Swapping side chains in a minibinder against an SRPBCC family protein

A methionine on a helix, with a second methionine right beside it, marked the binding site on this SRPBCC family protein from a Chloroflexota bacterium. Nearby loops added leucines, an isoleucine and a proline, making a largely hydrophobic surface. Every structure and outcome described here was predicted by a model, and none was verified by experiment.

Target sequence: MPSAEPRRGPQREAIEGGEDLATNERSVETTASPQAAWKIWSDASTWPEWNPDVQSMTLTGPFAAGTTGTMKTKQGTRAVQLTEVVPGKSFRLETTVIPLTRFAFECKVSPGSTGKTTLSQAIVVGGPLGGLVGGMMGKQIANTFPALLQGLARSAEKSEGRG

Starting binder sequence: NEEREFRRAIREFIAELRRLQEVIDNEGEGPEERVRKAREVKERATRIMERVAKKAPPPRARFYNALIEALDLMLEFFLNLVRESQ

The predicted pose of the binder on its target:
Amino acid sequence: MPSAEPRRGPQREAIEGGEDLATNERSVETTASPQAAWKIWSDASTWPEWNPDVQSMTLTGPFAAGTTGTMKTKQGTRAVQLTEVVPGKSFRLETTVIPLTRFAFECKVSPGSTGKTTLSQAIVVGGPLGGLVGGMMGKQIANTFPALLQGLARSAEKSEGRG
Amino acid sequence: NEEREFRRAIREFIAELRRLQEVIDNEGEGPEERVRKAREVKERATRIMERVAKKAPPPRARFYNALIEALDLMLEFFLNLVRESQ
Repeated sequence: MPSAEPRRGPQREAIEGGEDLATNERSVETTASPQAAWKIWSDASTWPEWNPDVQSMTLTGPFAAGTTGTMKTKQGTRAVQLTEVVPGKSFRLETTVIPLTRFAFECKVSPGSTGKTTLSQAIVVGGPLGGLVGGMMGKQIANTFPALLQGLARSAEKSEGRG
Repeated sequence: NEEREFRRAIREFIAELRRLQEVIDNEGEGPEERVRKAREVKERATRIMERVAKKAPPPRARFYNALIEALDLMLEFFLNLVRESQ
């Protein structure tokens, strides 16, 4: 399994960003089209059906930048906000989980290997404590992403005419 | 010198957070021992922040108390991960 080795992003690309934005990202591939995956991901009402970490997800408006919402998880209820949305491609959902931090989930639908779609999600922790909290907890949080991404993939595949 | 004390407390708190990281990362250790070590880190780090929060002006004291709250939430997250893994 070539994915077992830890990645030290800044070591390979230290001069490109000044900040390691991909510190804790996970991805899966799916045979579903990008449109099918996006349709499910951008429909917050579906999240409890495929995302094991979400008990409910309610937005105050359309799936667009600025829209706020409430997400209920086993760890509690969080106020969330979509801060960026690129329709069909990506979105950023922000929340405050820990004081003096800003948790940002960066979610993306992109081309995969031939005939497939890549679904990815990253956690970026900003704010005064963001570097420390992100360094300590980012890996553990990101380790929860494959299950939800696989759930999304299955849901999207089913929506494309699985009988 | 209070300012030196505040800077030292932050360094010590950060060192305790690194120790917590090591506990979290050591998946080969038994769950009871991981929980015990995590609670000890939390107790030490909380005492560090409480000590200086009592001496600090209100804006700084609020910051130190926010660090304690952050630590509490981080520990709660970890304890749930250990419980769910076994």

The 86-residue binder faced the site with helices 1 and 3. Each mutant was made from the running best, initially the starting design, and compared with it. All swaps were in the binder.

A15S changed a helix 1 alanine that had no consistent contact with the target. The swap was predicted to be neutral and was not kept. Serine made no lasting contact either, which probably explains the tie.

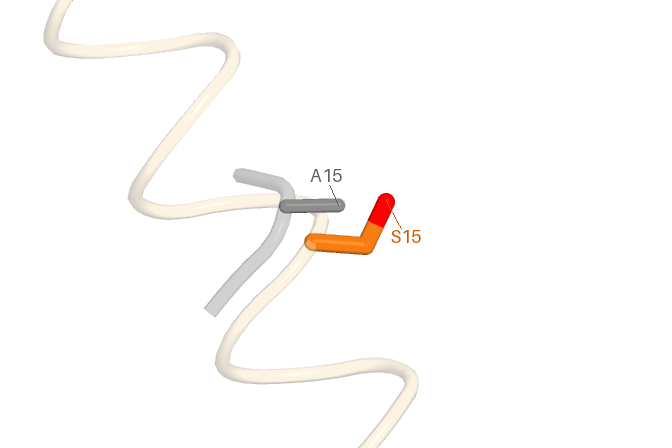
A15S, with no target residue near enough to draw; close-ups show the old side chain in gray, the new in orange and target residues in blue. The close-ups each come from a single predicted structure, whose polar contacts are dashed; the text counts only contacts that most of the models share.

L73F and F77D came together on helix 3, where Leu73 touched the target's Ile98 and Phe77 touched its Met137 and Ile141. This mutant scored below the running best. The model could not place it reliably. Burying a charge among hydrophobic groups is costly, but the added bulk at 73 could also have been responsible.

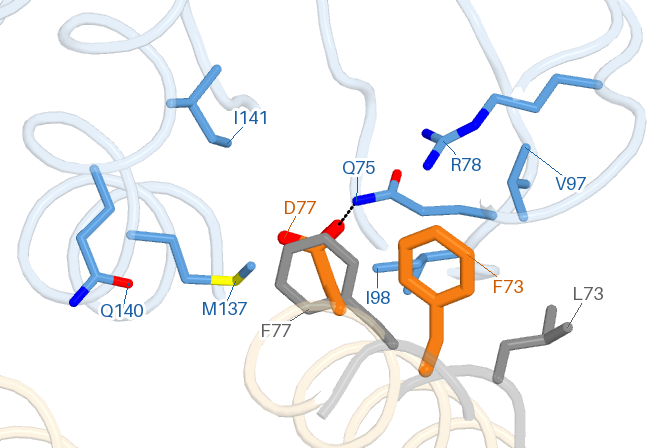
L73F and F77D, with target residues including Ile98, Met137, Gln140 and Ile141.

F77I alone replaced the ring lying against the target's Met137 and Ile141. It was predicted to be harmful, and the binder's placement was uncertain. Isoleucine is hydrophobic too, so the position seemed to need something more, perhaps a ring's reach or flat face.

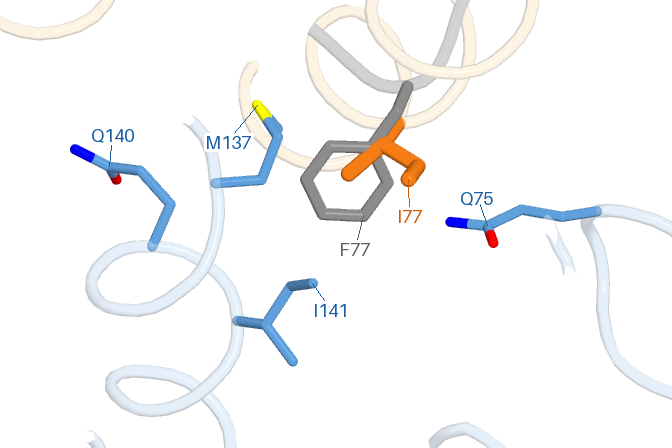
F77I, with the target's Met137, Gln140 and Ile141.

M74Y altered a helix 3 methionine nestled against the target's Ile98, Met136 and Met137. The result was a poorer predicted binder with no dependable docking arrangement. A rigid ring with a polar tip may not have fitted the space.

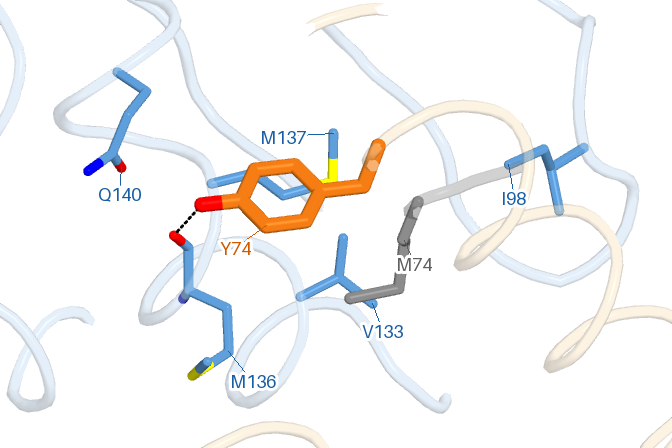
M74Y, with the target's Ile98, Val133, Met136 and Met137.

Q21F replaced a helix 1 glutamine that touched the target's Met136 and hydrogen-bonded to its backbone. The swap was predicted to be harmless, and the running best stayed unchanged. Phenylalanine still touched Met136 but could not form the bond, suggesting that the bond was dispensable or that hydrophobic contact compensated.

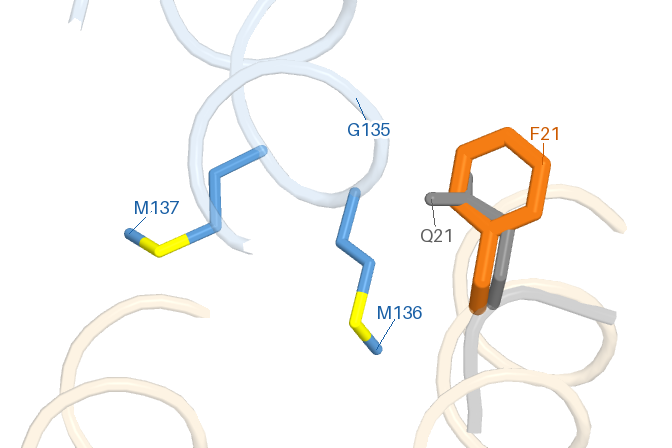
Q21F, with the target's Gly135, Met136 and Met137.

F77W enlarged the ring that met the target's Met137 and Ile141. It was predicted to be beneficial, and the mutant became the running best. Tryptophan lay against Met137 and Gln140, and its broad face plausibly covered that helix better. Elsewhere, the binder's Leu67 reached the target's Leu100, while its Leu17 lost the target's Met136 and its Met74 lost Met137.

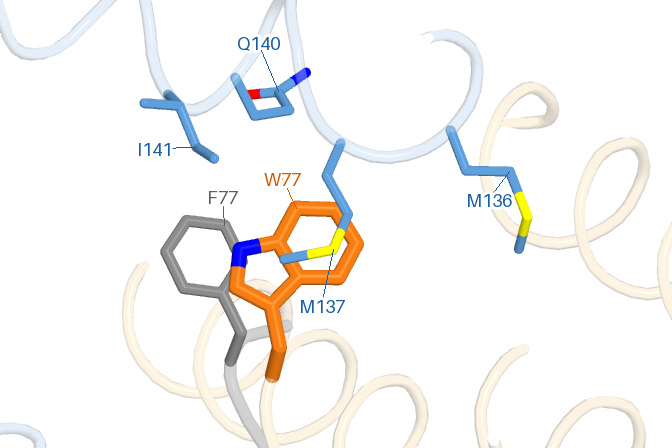
F77W, with the target's Met136, Met137, Gln140 and Ile141.

M74I shortened the methionine, which now touched the target's Ile98, Val133 and Met136. The mutant scored far above the running best and took its place. Isoleucine kept Ile98 and Met136, and the binder's Ile14 gained contact with the target's Leu132. The contacts alone did not explain so large a gain; a compact, less flexible side chain may have seated the helix more snugly.

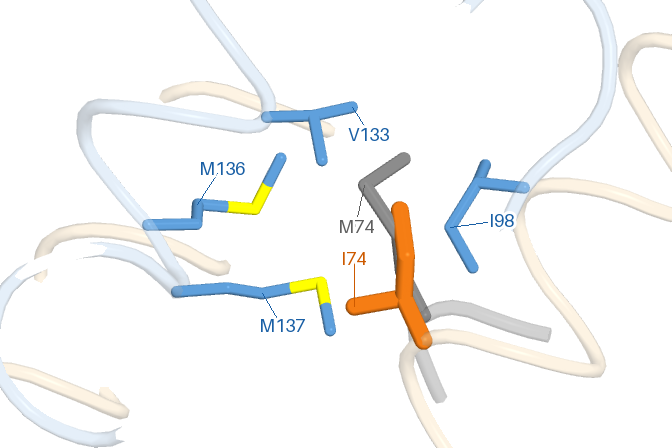
M74I, with the target's Ile98, Val133, Met136 and Met137.

R18V replaced a helix 1 arginine that only grazed the target's Leu132. Predicted to be neutral, it was left behind. Valine brushed Leu132 just as lightly, so this position probably contributed little. The binder's Leu20 lost contact with the target's Met136 at no evident cost.

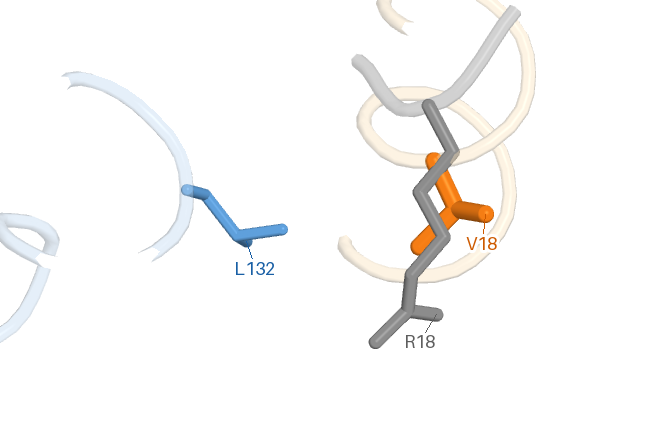
R18V, with the target's Leu132.

I14L and I74L converted two isoleucines, one on helix 1 against the target's Leu132, the other against its Ile98 and Met136. The pair scored level with the running best and was not adopted. Leu14 skimmed the target's Leu129 and Leu132, while Leu74 added Val133 and Met137. Both positions may have tolerated leucine, or opposing effects may have cancelled.

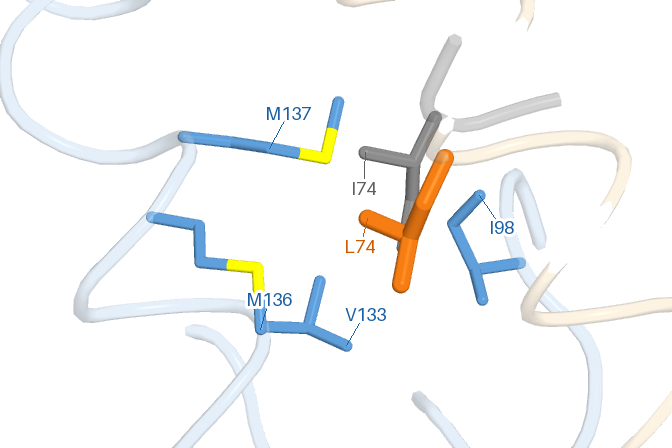
I74L, with the target's Ile98, Val133, Met136 and Met137.

W77D put a short, charged side chain where tryptophan rested on the target's Met137 and Gln140. It was predicted to be strongly deleterious. No trustworthy complex emerged, probably because aspartate both removed the broad contact surface and brought a charge to a hydrophobic patch.

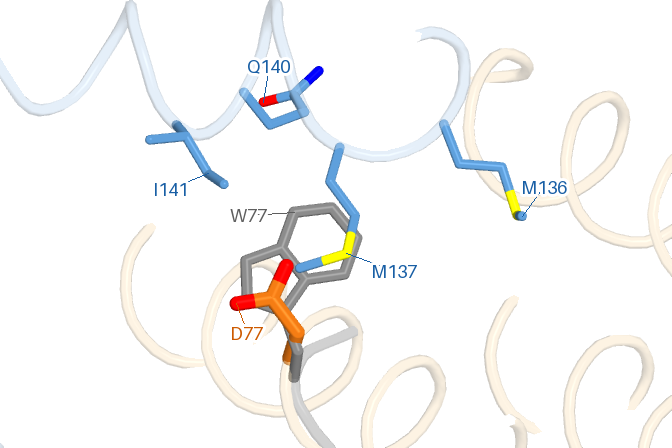
W77D laid onto the running best's pose, with the target's Met136, Met137, Gln140 and Ile141.

I74V trimmed one carbon from the residue touching the target's Ile98 and Met136. This was predicted to be harmless, though isoleucine was retained. Valine held only Met136, suggesting that a compact aliphatic shape mattered more here than reaching Ile98.

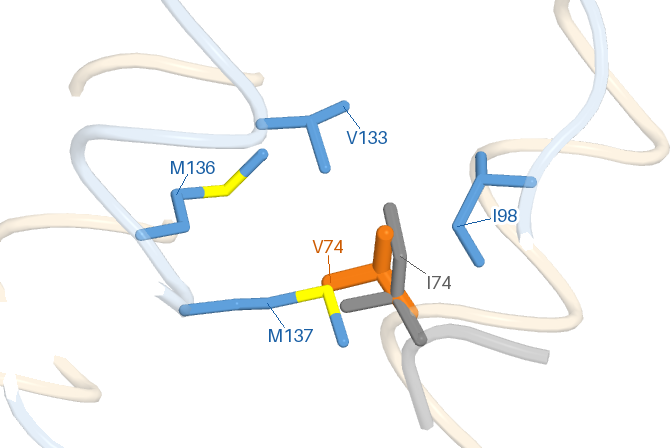
I74V, with the target's Ile98, Val133, Met136 and Met137.

G28E and F63L changed a loop glycine with no regular target contact and a helix 3 phenylalanine lying on the target's Leu100. The mutant was a better predicted binder, and both swaps entered the running best. Glu28 likewise made no steady contact, and Leu63 kept Leu100. The binder's Leu17 gained the target's Leu129, while its Gln21 lost a hydrogen bond to the backbone of the target's Gly135. A smaller residue at 63 may have eased the fit, but neither swap could be credited alone.

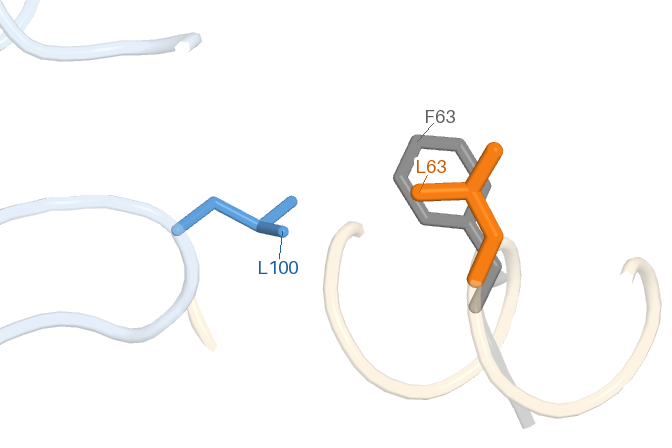
F63L, with the target's Leu100.

L63Y put a ring back beside the target's Leu100, in place of the leucine touching it. It was predicted to be harmful. Tyrosine still reached Leu100, but the binder's Leu17 lost the target's Leu129. Ring bulk may have held the binder slightly away, although the hydroxyl could also have mattered.

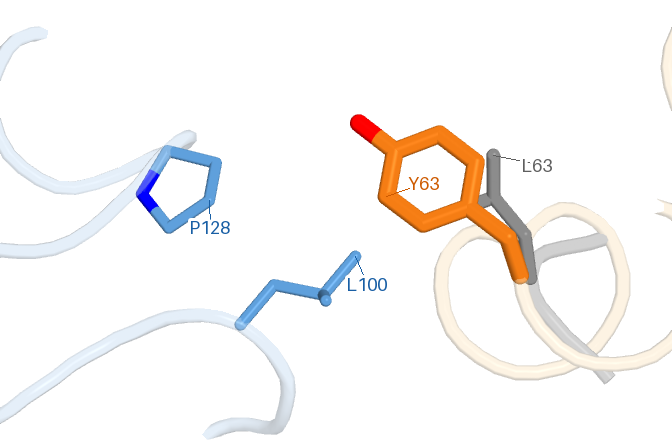
L63Y, with the target's Leu100 and Pro128.

A70L enlarged a helix 3 alanine sitting against the target's Pro99. The mutant scored far below the running best. Leucine met the target's Ile98 and Leu129 instead, and the binder's Leu17 and Ile74 lost those contacts, Leu129 and Ile98 respectively. The bond from the binder's Gln21 to the target's Gly135 returned, but the larger side chain probably wedged the surfaces apart.

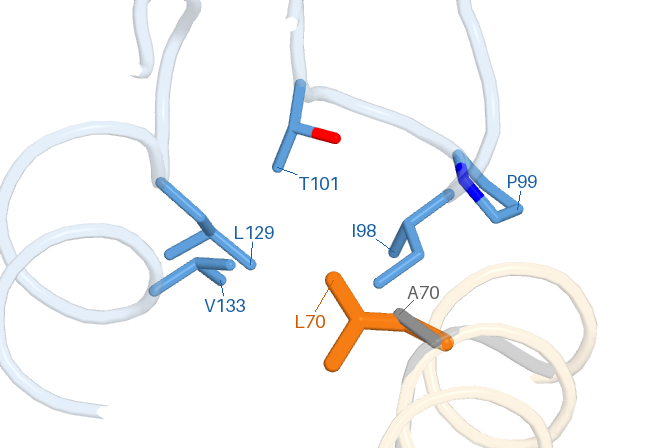
A70L, with target residues including Ile98, Pro99 and Leu129.

L67I moved the branch point of a helix 3 leucine that bridged the target's Leu100 and Leu129. It was predicted to be deleterious. Isoleucine kept only Leu129, and the binder shifted. Its Ile14, Leu17 and Ile24 lost hydrophobic contacts, while its Gln21 bonded to the target's Gly135 and its Asp25 met the target's Lys139 and bonded to Gln140. These polar gains apparently could not replace the fit that leucine allowed.

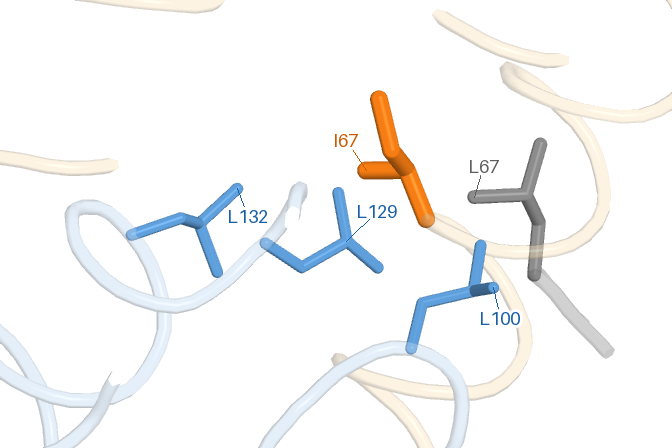
L67I, with the target's Leu100, Leu129 and Leu132.

A66H and W77Y changed a helix 3 alanine touching the target's Leu100 and the tryptophan that now spanned its Met136, Met137 and Gln140. Together they made a much poorer predicted binder. His66 touched the target's Pro99 and Leu100, while Tyr77 retained only Met137. Crowding at 66, reduced coverage at 77, or both could have been responsible.

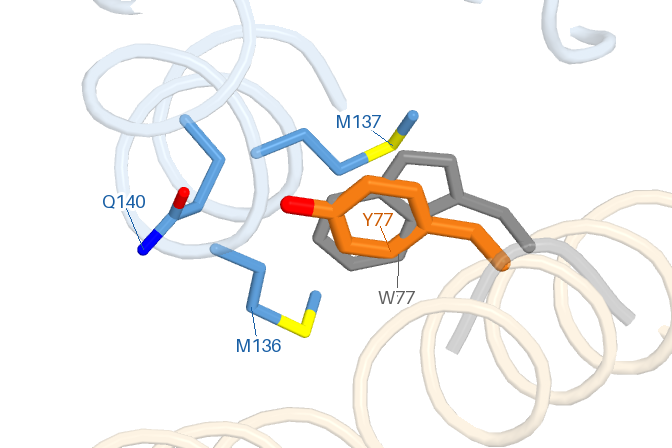
A66H and W77Y were made together; shown is W77Y, with the target's Met136, Met137 and Gln140.

The best design overall carried G28E, F63L, M74I and F77W. It scored far above the starting design, with a confidently predicted interface.

Final binder sequence: NEEREFRRAIREFIAELRRLQEVIDNEEEGPEERVRKAREVKERATRIMERVAKKAPPPRARLYNALIEALDLILEWFLNLVRESQ

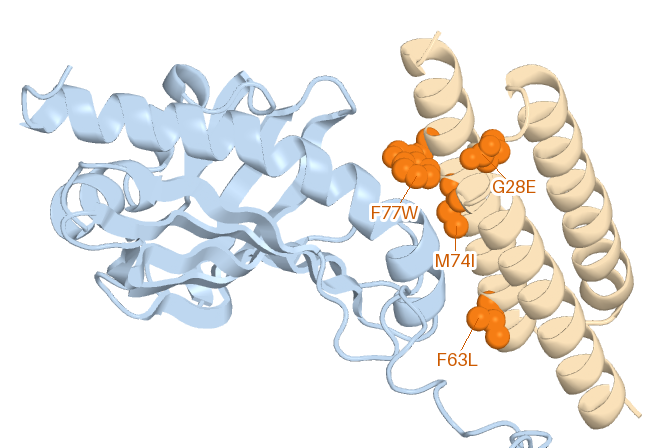
The final complex, with the target in pale blue, the binder in pale orange and the side chains that differ from the start as orange spheres.

For this target, the predictions favored a closely fitted hydrophobic face on binder helix 3. Position 77 did best with tryptophan across the target's Met136, Met137 and Gln140. Position 74 favored a compact aliphatic residue against Met136: isoleucine, valine or probably leucine. Along the target's loops, the model preferred small alanine at 70 against Pro99, leucine at 67 between Leu100 and Leu129, and leucine over tyrosine at 63.

On helix 1, Ile14, Leu17 and Ile24 supplied supporting contacts with the target's Leu129, Leu132 and Met136, while positions 15, 18 and 21 tolerated the swaps tried. The predictions argued against aspartate or isoleucine at 77, tyrosine at 63 or 74, bulk at 70, isoleucine at 67, and trading hydrophobic fit for hydrogen bonds at the edge of the site.